User: A proline on the target lies against a tryptophan, a leucine and a glutamine of this antibody Fv. The target is a LuxR family transcriptional regulator from an unclassified Streptomyces, possibly just one domain.

Target sequence: MCEAATEGRLRAPGDPDGIPLLTGRERQTLFLVGTGAGNRLIARRLGISERTVRAHLSNAVRKIGVRSRAEAAVFAFAYLDLVDIPAAAEPR

Starting antibody: VH: QVQLVQSGAEVKKPGASVKVSCKAFGYTFTSHSIHWVRQAPGQGLEWVGWIFPKYGITKYAQKFQGRVTMTRDTSISTAYMELSRLRSDDTAVYYCARLDQVVDGTTFGVWGQGTMVTVSS VL: DIQMTQSPSSVSASVGDRVTIACRASQDINTDLNWYQQRPGKAPQLLIYAASKLQSGVPSRFSGSGSGTDFTLTINSLQPEDFATYYCQQVPKAPITFGGGTKLEIK

The predicted pose of the binder on its target:
Amino acid sequence: MCEAATEGRLRAPGDPDGIPLLTGRERQTLFLVGTGAGNRLIARRLGISERTVRAHLSNAVRKIGVRSRAEAAVFAFAYLDLVDIPAAAEPR
Amino acid sequence: QVQLVQSGAEVKKPGASVKVSCKAFGYTFTSHSIHWVRQAPGQGLEWVGWIFPKYGITKYAQKFQGRVTMTRDTSISTAYMELSRLRSDDTAVYYCARLDQVVDGTTFGVWGQGTMVTVSS
Amino acid sequence: DIQMTQSPSSVSASVGDRVTIACRASQDINTDLNWYQQRPGKAPQLLIYAASKLQSGVPSRFSGSGSGTDFTLTINSLQPEDFATYYCQQVPKAPITFGGGTKLEIK
């Protein structure tokens, strides 16, 4: 049982102040984790190895202050609009 | 083309407030966080905090918590930093800087020209 | 908080010299370390990011190295326009912190 009925909502883990501190690749990796993508799909989409995906995720979780992939996914979903990377769509 | 242009120099008395503006040009203002960094005369660089303009989310260095407020007006692509209860040791040049998240790094690649704030009796 | 310790605080050198500036982080920051040049009366300008990657438009006489906690900026064949103050900066953790600066004076 949770206390959501008395308090109104659950809180996401992590510190959103870490989002600006991510590299572009770490931010991309975190976003895809938030969509539920596994490392193989992330690696394919980003054109990198799965080992490199794990390194980016490891760095990202340190910066946002979470302890697991599961918490990273919750974080990325809760802060999706901050984590989403519009680099290809950024106006000139 | 990407440019940050700040408001002009300010002279204030102790106890007053100052509000510095930072107008963005040449990019989508809501796409990057704006950070504020100050530099006292002859001293190093000190991070004050940041704002993410899309949602107005802010973070302040603990030293400034309770005295600084960062806001923005997205309709004119302008960020603001207001510092209250000024003291003489707040005398500094205040810079705004855009944080860039490039593939392998995170950098302050674009800086405003700086705004001198002098606090004196 | 991550403290950044920069040394030396100042250095005097001649045109053509090689100058090395050190930066130490109080915690492991991998390669998330930037270097900035600040000329008198100007805003800082990015020189190097990710410890060793040269920013576009920066002369190749500048180079950076290091990882973890110990980092170095090297200027080969010092030029008169390199008279400035240099700052390292850690990125991975708020509050963002800078080294205390190294003032490079040209003899």
């Amino acid at each position: 049982m949770c206390e959501a009925a008395t308090e109104g909502r659950l809180r996401a883990p992590g510190d959103p102040d870490g989002i600006p501190l991510l590299t572009g690749r770490e931010r991309q990796t975190l976003f895809l984790v938030g969509t539920g993508a596994g490392n193989r799909l992330i690696a394919r989409r980003l054109g990198i190895s799965e080992r490199t995906v794990r390194a980016h995720l490891s760095n990202a979780v340190r910066k946002i202050g979470v302890r697991s992939r599961a918490e990273a996914a919750v974080f990325a979903f809760a802060y999706l609009d901050l984590v989403d990377i519009p680099a290809a769509a950024e106006p000139r | 083309q990407v440019q940050l242009v700040q408001s002009g120099a300010e002279v204030k008395k102790p106890g007053a407030s100052v509000k510095v503006s930072c107008k963005a040009f040449g990019y989508t203002f809501t796409s990057h966080s704006i950070h504020w960094v100050r530099q006292a005369p002859g001293q190093g660089l000190e991070w004050v905090g940041w704002i993410f303009p899309k949602y107005g989310i802010t973070k302040y260095a603990q030293k400034f918590q309770g005295r600084v407020t960062m806001t923005r007006d997205t309709s004119i692509s302008t960020a603001y930093m207001e510092l209250s209860r000024l003291r003489s040791d707040d005398t500094a040049v205040y810079y705004c800087a855009r944080l860039d998240q490039v593939v392998d790094g995170t950098t302050f690649g674009v800086w405003g020209q700086g705004t001198m704030v002098t606090v004196s009796s | 908080d991550i403290q950044m310790t920069q040394s030396p605080s100042s250095v005097s050198a001649s045109v053509g010299d090689r100058v090395t500036i050190a930066c130490r982080a109080s915690q492991d920051i991998n390669t998330d370390l930037n270097w900035y040049q600040q000329r008198p009366g100007k805003a800082p300008q990015l020189l190097i990011y990710a410890a060793s990657k040269l920013q576009s438009g920066v002369p190749s006489r500048f180079s950076g190295s290091g990882s973890g906690t110990d980092f170095t900026l090297t200027i080969n064949s010092l030029q008169p326009e390199d008279f400035a103050t240099y700052y390292c900066q850690q990125v991975p953790k708020a509050p963002i912190t800078f080294g205390g600066g190294t003032k490079l004076e040209i003899k």

How do they meet?

Model: That proline is target Pro20. The antibody's CDR-H3 follows the target backbone from Ile19 to Arg25, CDR-H2 reaches target Asp17, Asp81 and Leu82, and the light chain meets target Leu21, Asn59 and Lys63. Numbering is sequential along each chain. None of these antibodies has been made or assayed, so structures and outcomes alike are predictions.

User: What happens with heavy Gln101→Val?

Model: It is predicted to impair binding severely. In CDR-H3, the glutamine hydrogen-bonds to target Arg27 and the backbone of Ile19, Pro20 and Leu22. Valine's branched, nonpolar side chain may suit this polar spot poorly, but the variant has no reliable modelled placement to confirm that.

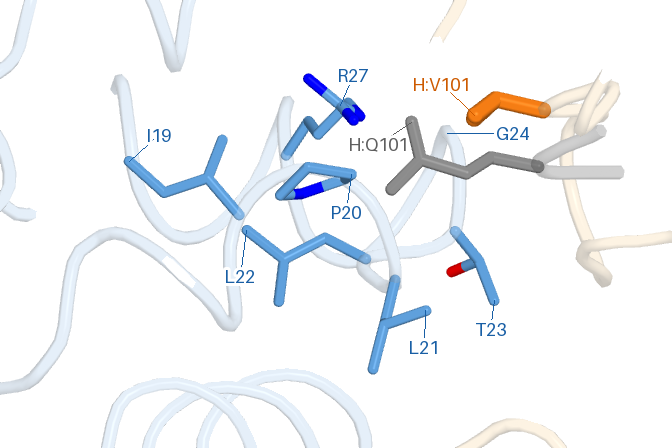
Heavy Gln101→Val is shown with the old side chain gray, the new one orange and target residues, including Pro20 and Arg27, blue. Here and below, any dashes link polar atoms that lie close in one sampled model; the text goes by what most predictions agree on, which may be fewer bonds.

User: And light Lys93→Ile?

Model: This is computed to be strongly unfavorable. The CDR-L3 lysine only grazes target Leu21, and the isoleucine variant cannot be positioned with confidence, so the contacts leave the loss unexplained.

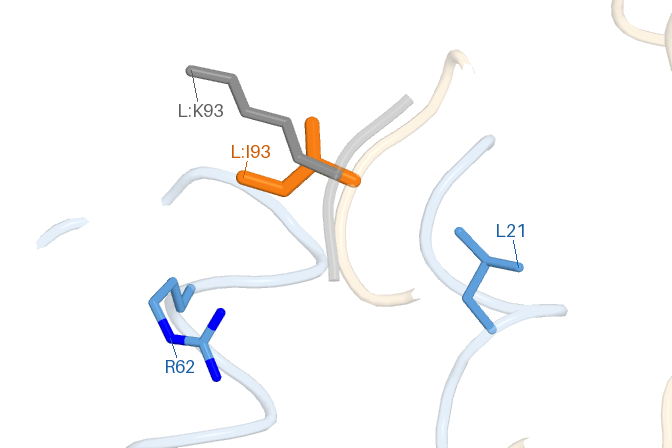
Light Lys93→Ile appears with target Leu21 and Arg62.

User: What about heavy Trp50→Arg?

Model: Binding is predicted to be greatly impaired. The CDR-H2 tryptophan rests against target Asp17 and Pro20, whereas arginine yields no dependable complex. Aromatic faces pair well with proline rings, and a flexible, charged side chain is probably a poor substitute.

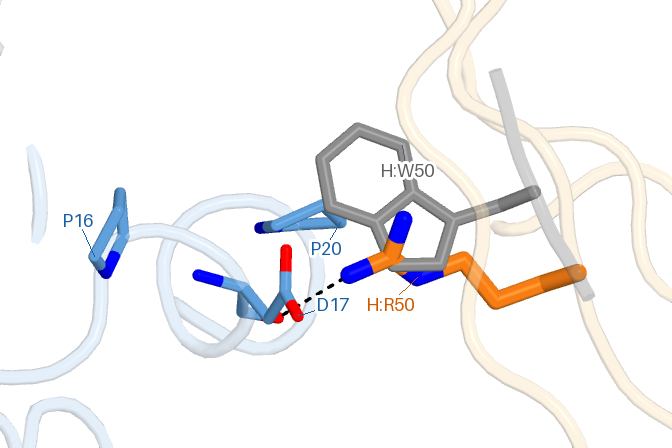
Heavy Trp50→Arg is drawn with target Pro16, Asp17 and Pro20.

User: How does heavy Thr106→Met fare?

Model: It is computed to be highly unfavorable, so the start remains the running best. This CDR-H3 threonine touches target Leu21 and hydrogen-bonds to the backbone from Leu21 to Thr23. Methionine may be too long for the space, though its complex is too uncertain to show this.

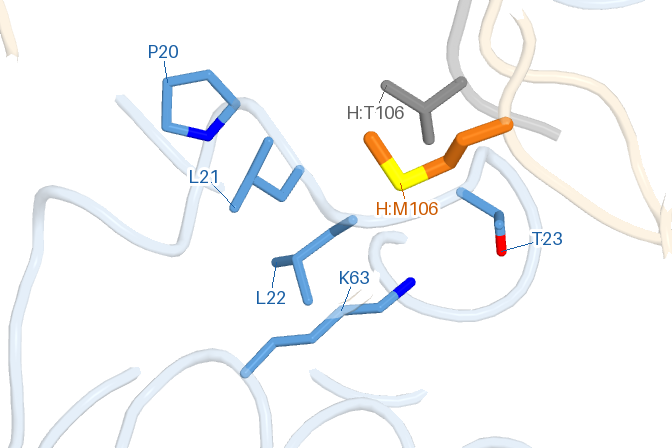
Heavy Thr106→Met is shown beside target Pro20 through Thr23.

User: What does light Pro92→Gly do?

Model: It is predicted to improve binding greatly and gives a new running best. The CDR-L3 proline leans on target Lys63, while glycine makes a backbone hydrogen bond to target Arg62. Light Asp32 gains a salt bridge to that arginine, and heavy Val103 gains contact with target Arg25 and Glu90, although heavy Trp50 loses target Asp17. Removing proline's constraint plausibly lets the loop settle differently.

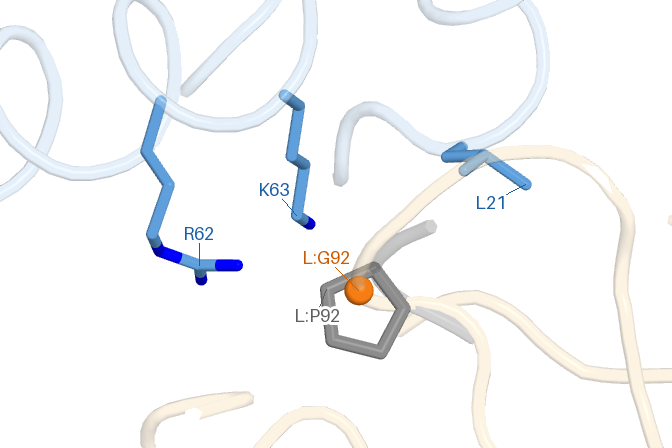
Light Pro92→Gly appears with target Leu21, Arg62 and Lys63.

User: From there, heavy Val103→Asp?

Model: The change is computed to be about neutral and is not kept. Aspartate preserves this CDR-H3 position's backbone hydrogen bond to target Arg25, adding a salt bridge there and a backbone hydrogen bond to target Thr23. It also approaches target Glu90, where repulsion may cancel the gains.

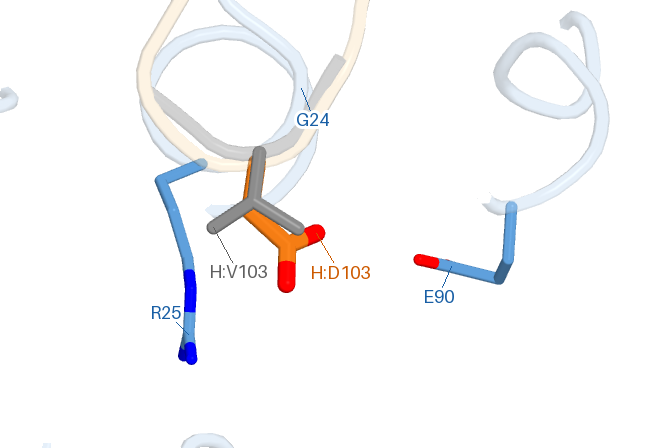
Heavy Val103→Asp is drawn with target Gly24, Arg25 and Glu90.

User: And light Val91→Ala?

Model: Predicted binding hardly moves, so valine stays. In this background either CDR-L3 residue merely brushes target Leu21 and Lys63, which suggests there is little to lose.

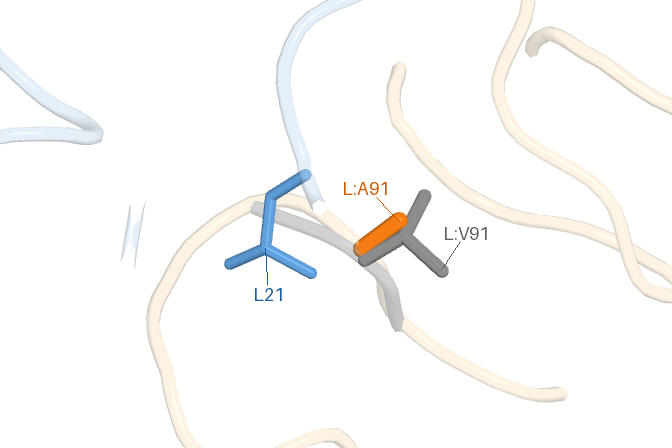
Light Val91→Ala is shown with target Leu21.

User: What if the step is heavy Thr106→Val?

Model: That is computed to be favorable and joins the running best. Threonine's hydrogen bonds to the target backbone disappear, and valine nestles against target Leu21 and Thr23. Elsewhere, heavy Phe52 loses target Ile85, and heavy Val103 loses target Glu90. Alongside the methionine result, this suggests that a compact, branched shape matters more than the hydroxyl.

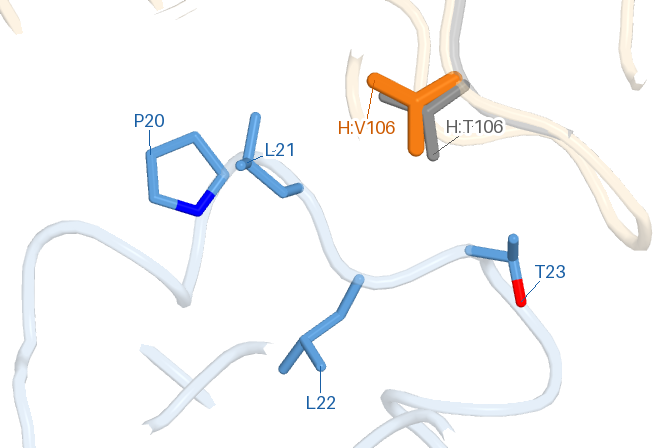
Heavy Thr106→Val appears beside target Pro20 through Thr23.

User: How about heavy Ser33→Tyr?

Model: It is predicted to improve binding and is carried forward. The CDR-H1 serine has no consistent target contact, but tyrosine reaches target Pro20, probably covering more of its nonpolar ring. Heavy Trp50 also regains target Asp17, and heavy Val106 picks up target Leu22.

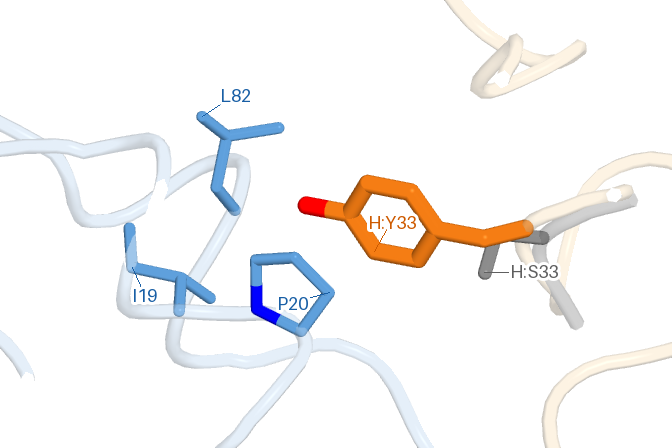
Heavy Ser33→Tyr is drawn with target Ile19, Pro20 and Leu82.

User: What comes of heavy Phe52→Leu?

Model: Computed binding is about the same, and phenylalanine stays. Its ring, in CDR-H2, touches target Leu82 and Ile85, while leucine keeps only Ile85. Heavy Tyr55 and Ile57 also cover Leu82, which may cushion the loss.

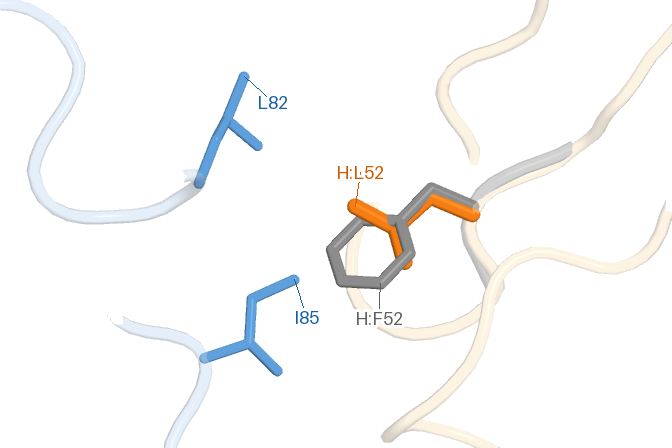
Heavy Phe52→Leu is shown with target Leu82 and Ile85.

User: And heavy Gln101→Ser?

Model: This step is predicted to be roughly neutral and is set aside. Serine gives up glutamine's contacts with target Ile19, Pro20 and Arg27 but still hydrogen-bonds to the Leu22 backbone. New backbone hydrogen bonds, from serine to target Ala88 and from heavy Val103 to target Gly24, may compensate. Polarity could explain why serine is tolerated and valine is not, though their backgrounds differ.

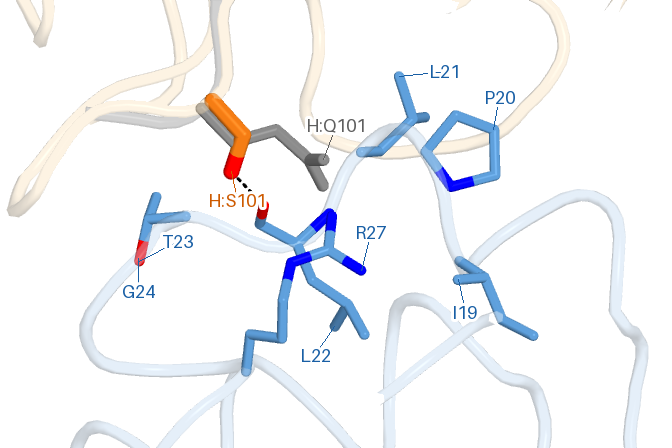
Heavy Gln101→Ser appears with target Ile19 through Gly24 and Arg27.

User: What does light Lys93→Ile do on the running best?

Model: Here it is computed to make little difference, and lysine remains. Both residues skim target Leu21, and isoleucine also grazes target Arg62. The large predicted penalty in the starting antibody apparently depends on the surrounding sequence, perhaps the neighboring light Pro92, but no variant isolates that.

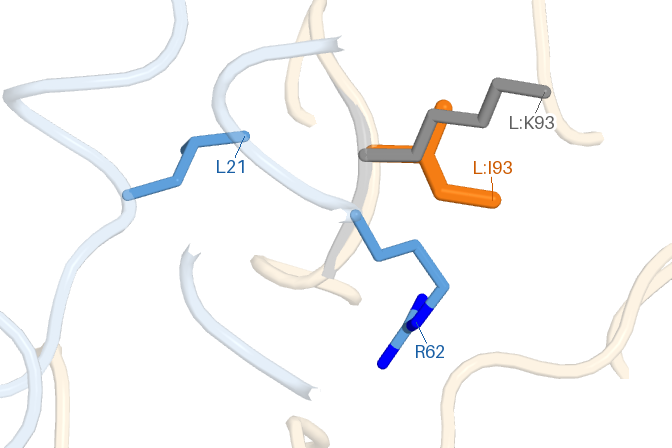
Light Lys93→Ile is drawn beside target Leu21 and Arg62.

User: How does heavy Tyr55→Val turn out?

Model: Predicted binding is essentially unchanged, so tyrosine is retained. In CDR-H2 it lies against target Asp81 and Leu82, whereas valine reaches only Leu82. Heavy Lys54 gains a hydrogen bond to the target backbone at Asp81 while heavy Gln101 loses its bond at Pro20, possibly an even trade.

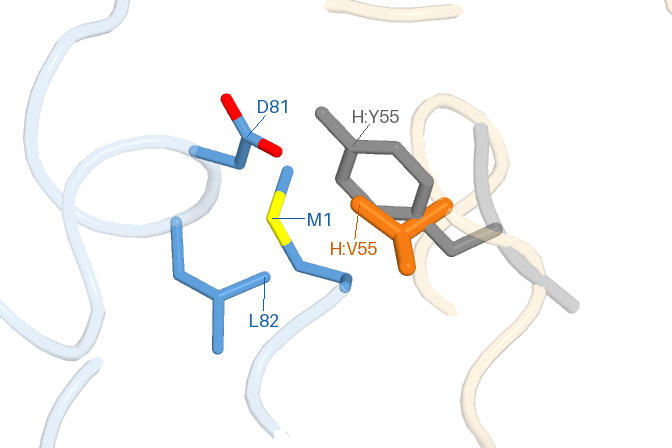
Heavy Tyr55→Val is shown with target Asp81 and Leu82.

User: What about heavy Lys59→Phe?

Model: It is computed to be unfavorable and is dropped. Either CDR-H2 side chain touches target Asp17, but only lysine forms a salt bridge, so the charge seems to be what counts.

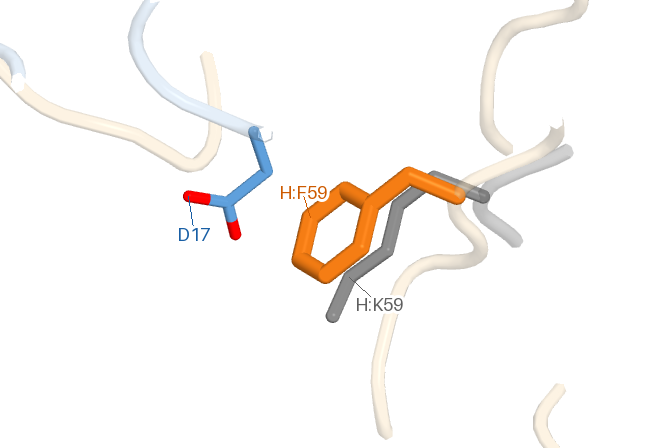
Heavy Lys59→Phe appears with target Asp17.

User: And light Asp32→Leu?

Model: This change is predicted to impair binding, so aspartate stays. In CDR-L1 it forms a salt bridge with target Lys63, which leucine scarcely reaches. Light Asn30 also loses its hydrogen bond to target Asn59, and heavy Val106 loses target Leu22. These losses seem to outweigh any relief from removing a negative charge near target Glu26.

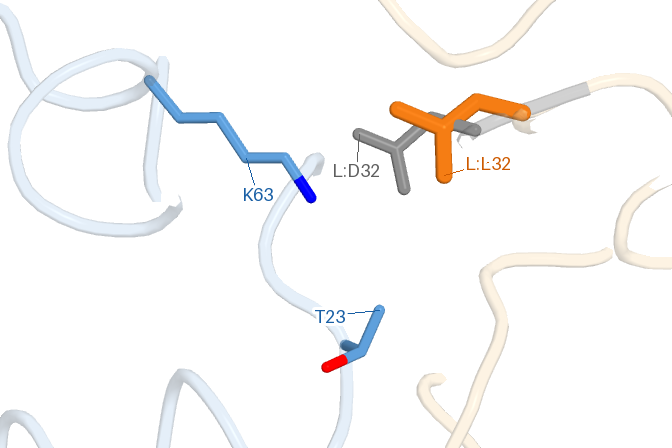
Light Asp32→Leu is drawn with target Thr23 and Lys63.

User: Which design ranks highest overall?

Model: The one combining light Pro92→Gly, heavy Thr106→Val and heavy Ser33→Tyr. Together they are predicted to improve binding greatly over the start, with a confidently modelled interface.

Its sequence: VH: QVQLVQSGAEVKKPGASVKVSCKAFGYTFTSHYIHWVRQAPGQGLEWVGWIFPKYGITKYAQKFQGRVTMTRDTSISTAYMELSRLRSDDTAVYYCARLDQVVDGVTFGVWGQGTMVTVSS VL: DIQMTQSPSSVSASVGDRVTIACRASQDINTDLNWYQQRPGKAPQLLIYAASKLQSGVPSRFSGSGSGTDFTLTINSLQPEDFATYYCQQVGKAPITFGGGTKLEIK

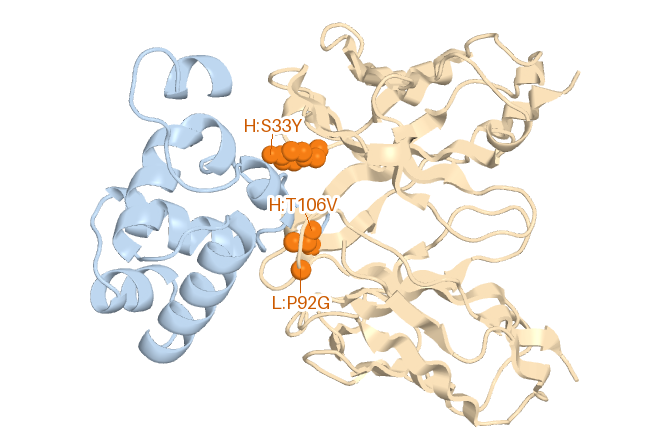
The whole complex shows the target in pale blue and the antibody in pale orange, with side chains that differ from the start as orange spheres.

User: So what does this target want from a binder?

Model: The predictions favor aromatic residues at heavy 33 and 50 around target Pro20, and a compact valine at heavy 106 against target Leu21 to Thr23. Heavy 101 appears to need a polar side chain that can bond to the target backbone, while heavy 102 and 103 contribute through their own backbones. Glycine is favored over proline at light 92, perhaps for flexibility, since its bond to target Arg62 does not persist in the best design.

They also favor pairing heavy Lys59 with target Asp17 and light Asp32 with target Lys63, while heavy 52 and 55 each tolerate a smaller hydrophobic residue. They argue against nonpolar replacements for those salt bridges, arginine at heavy 50, valine at heavy 101 and methionine at heavy 106.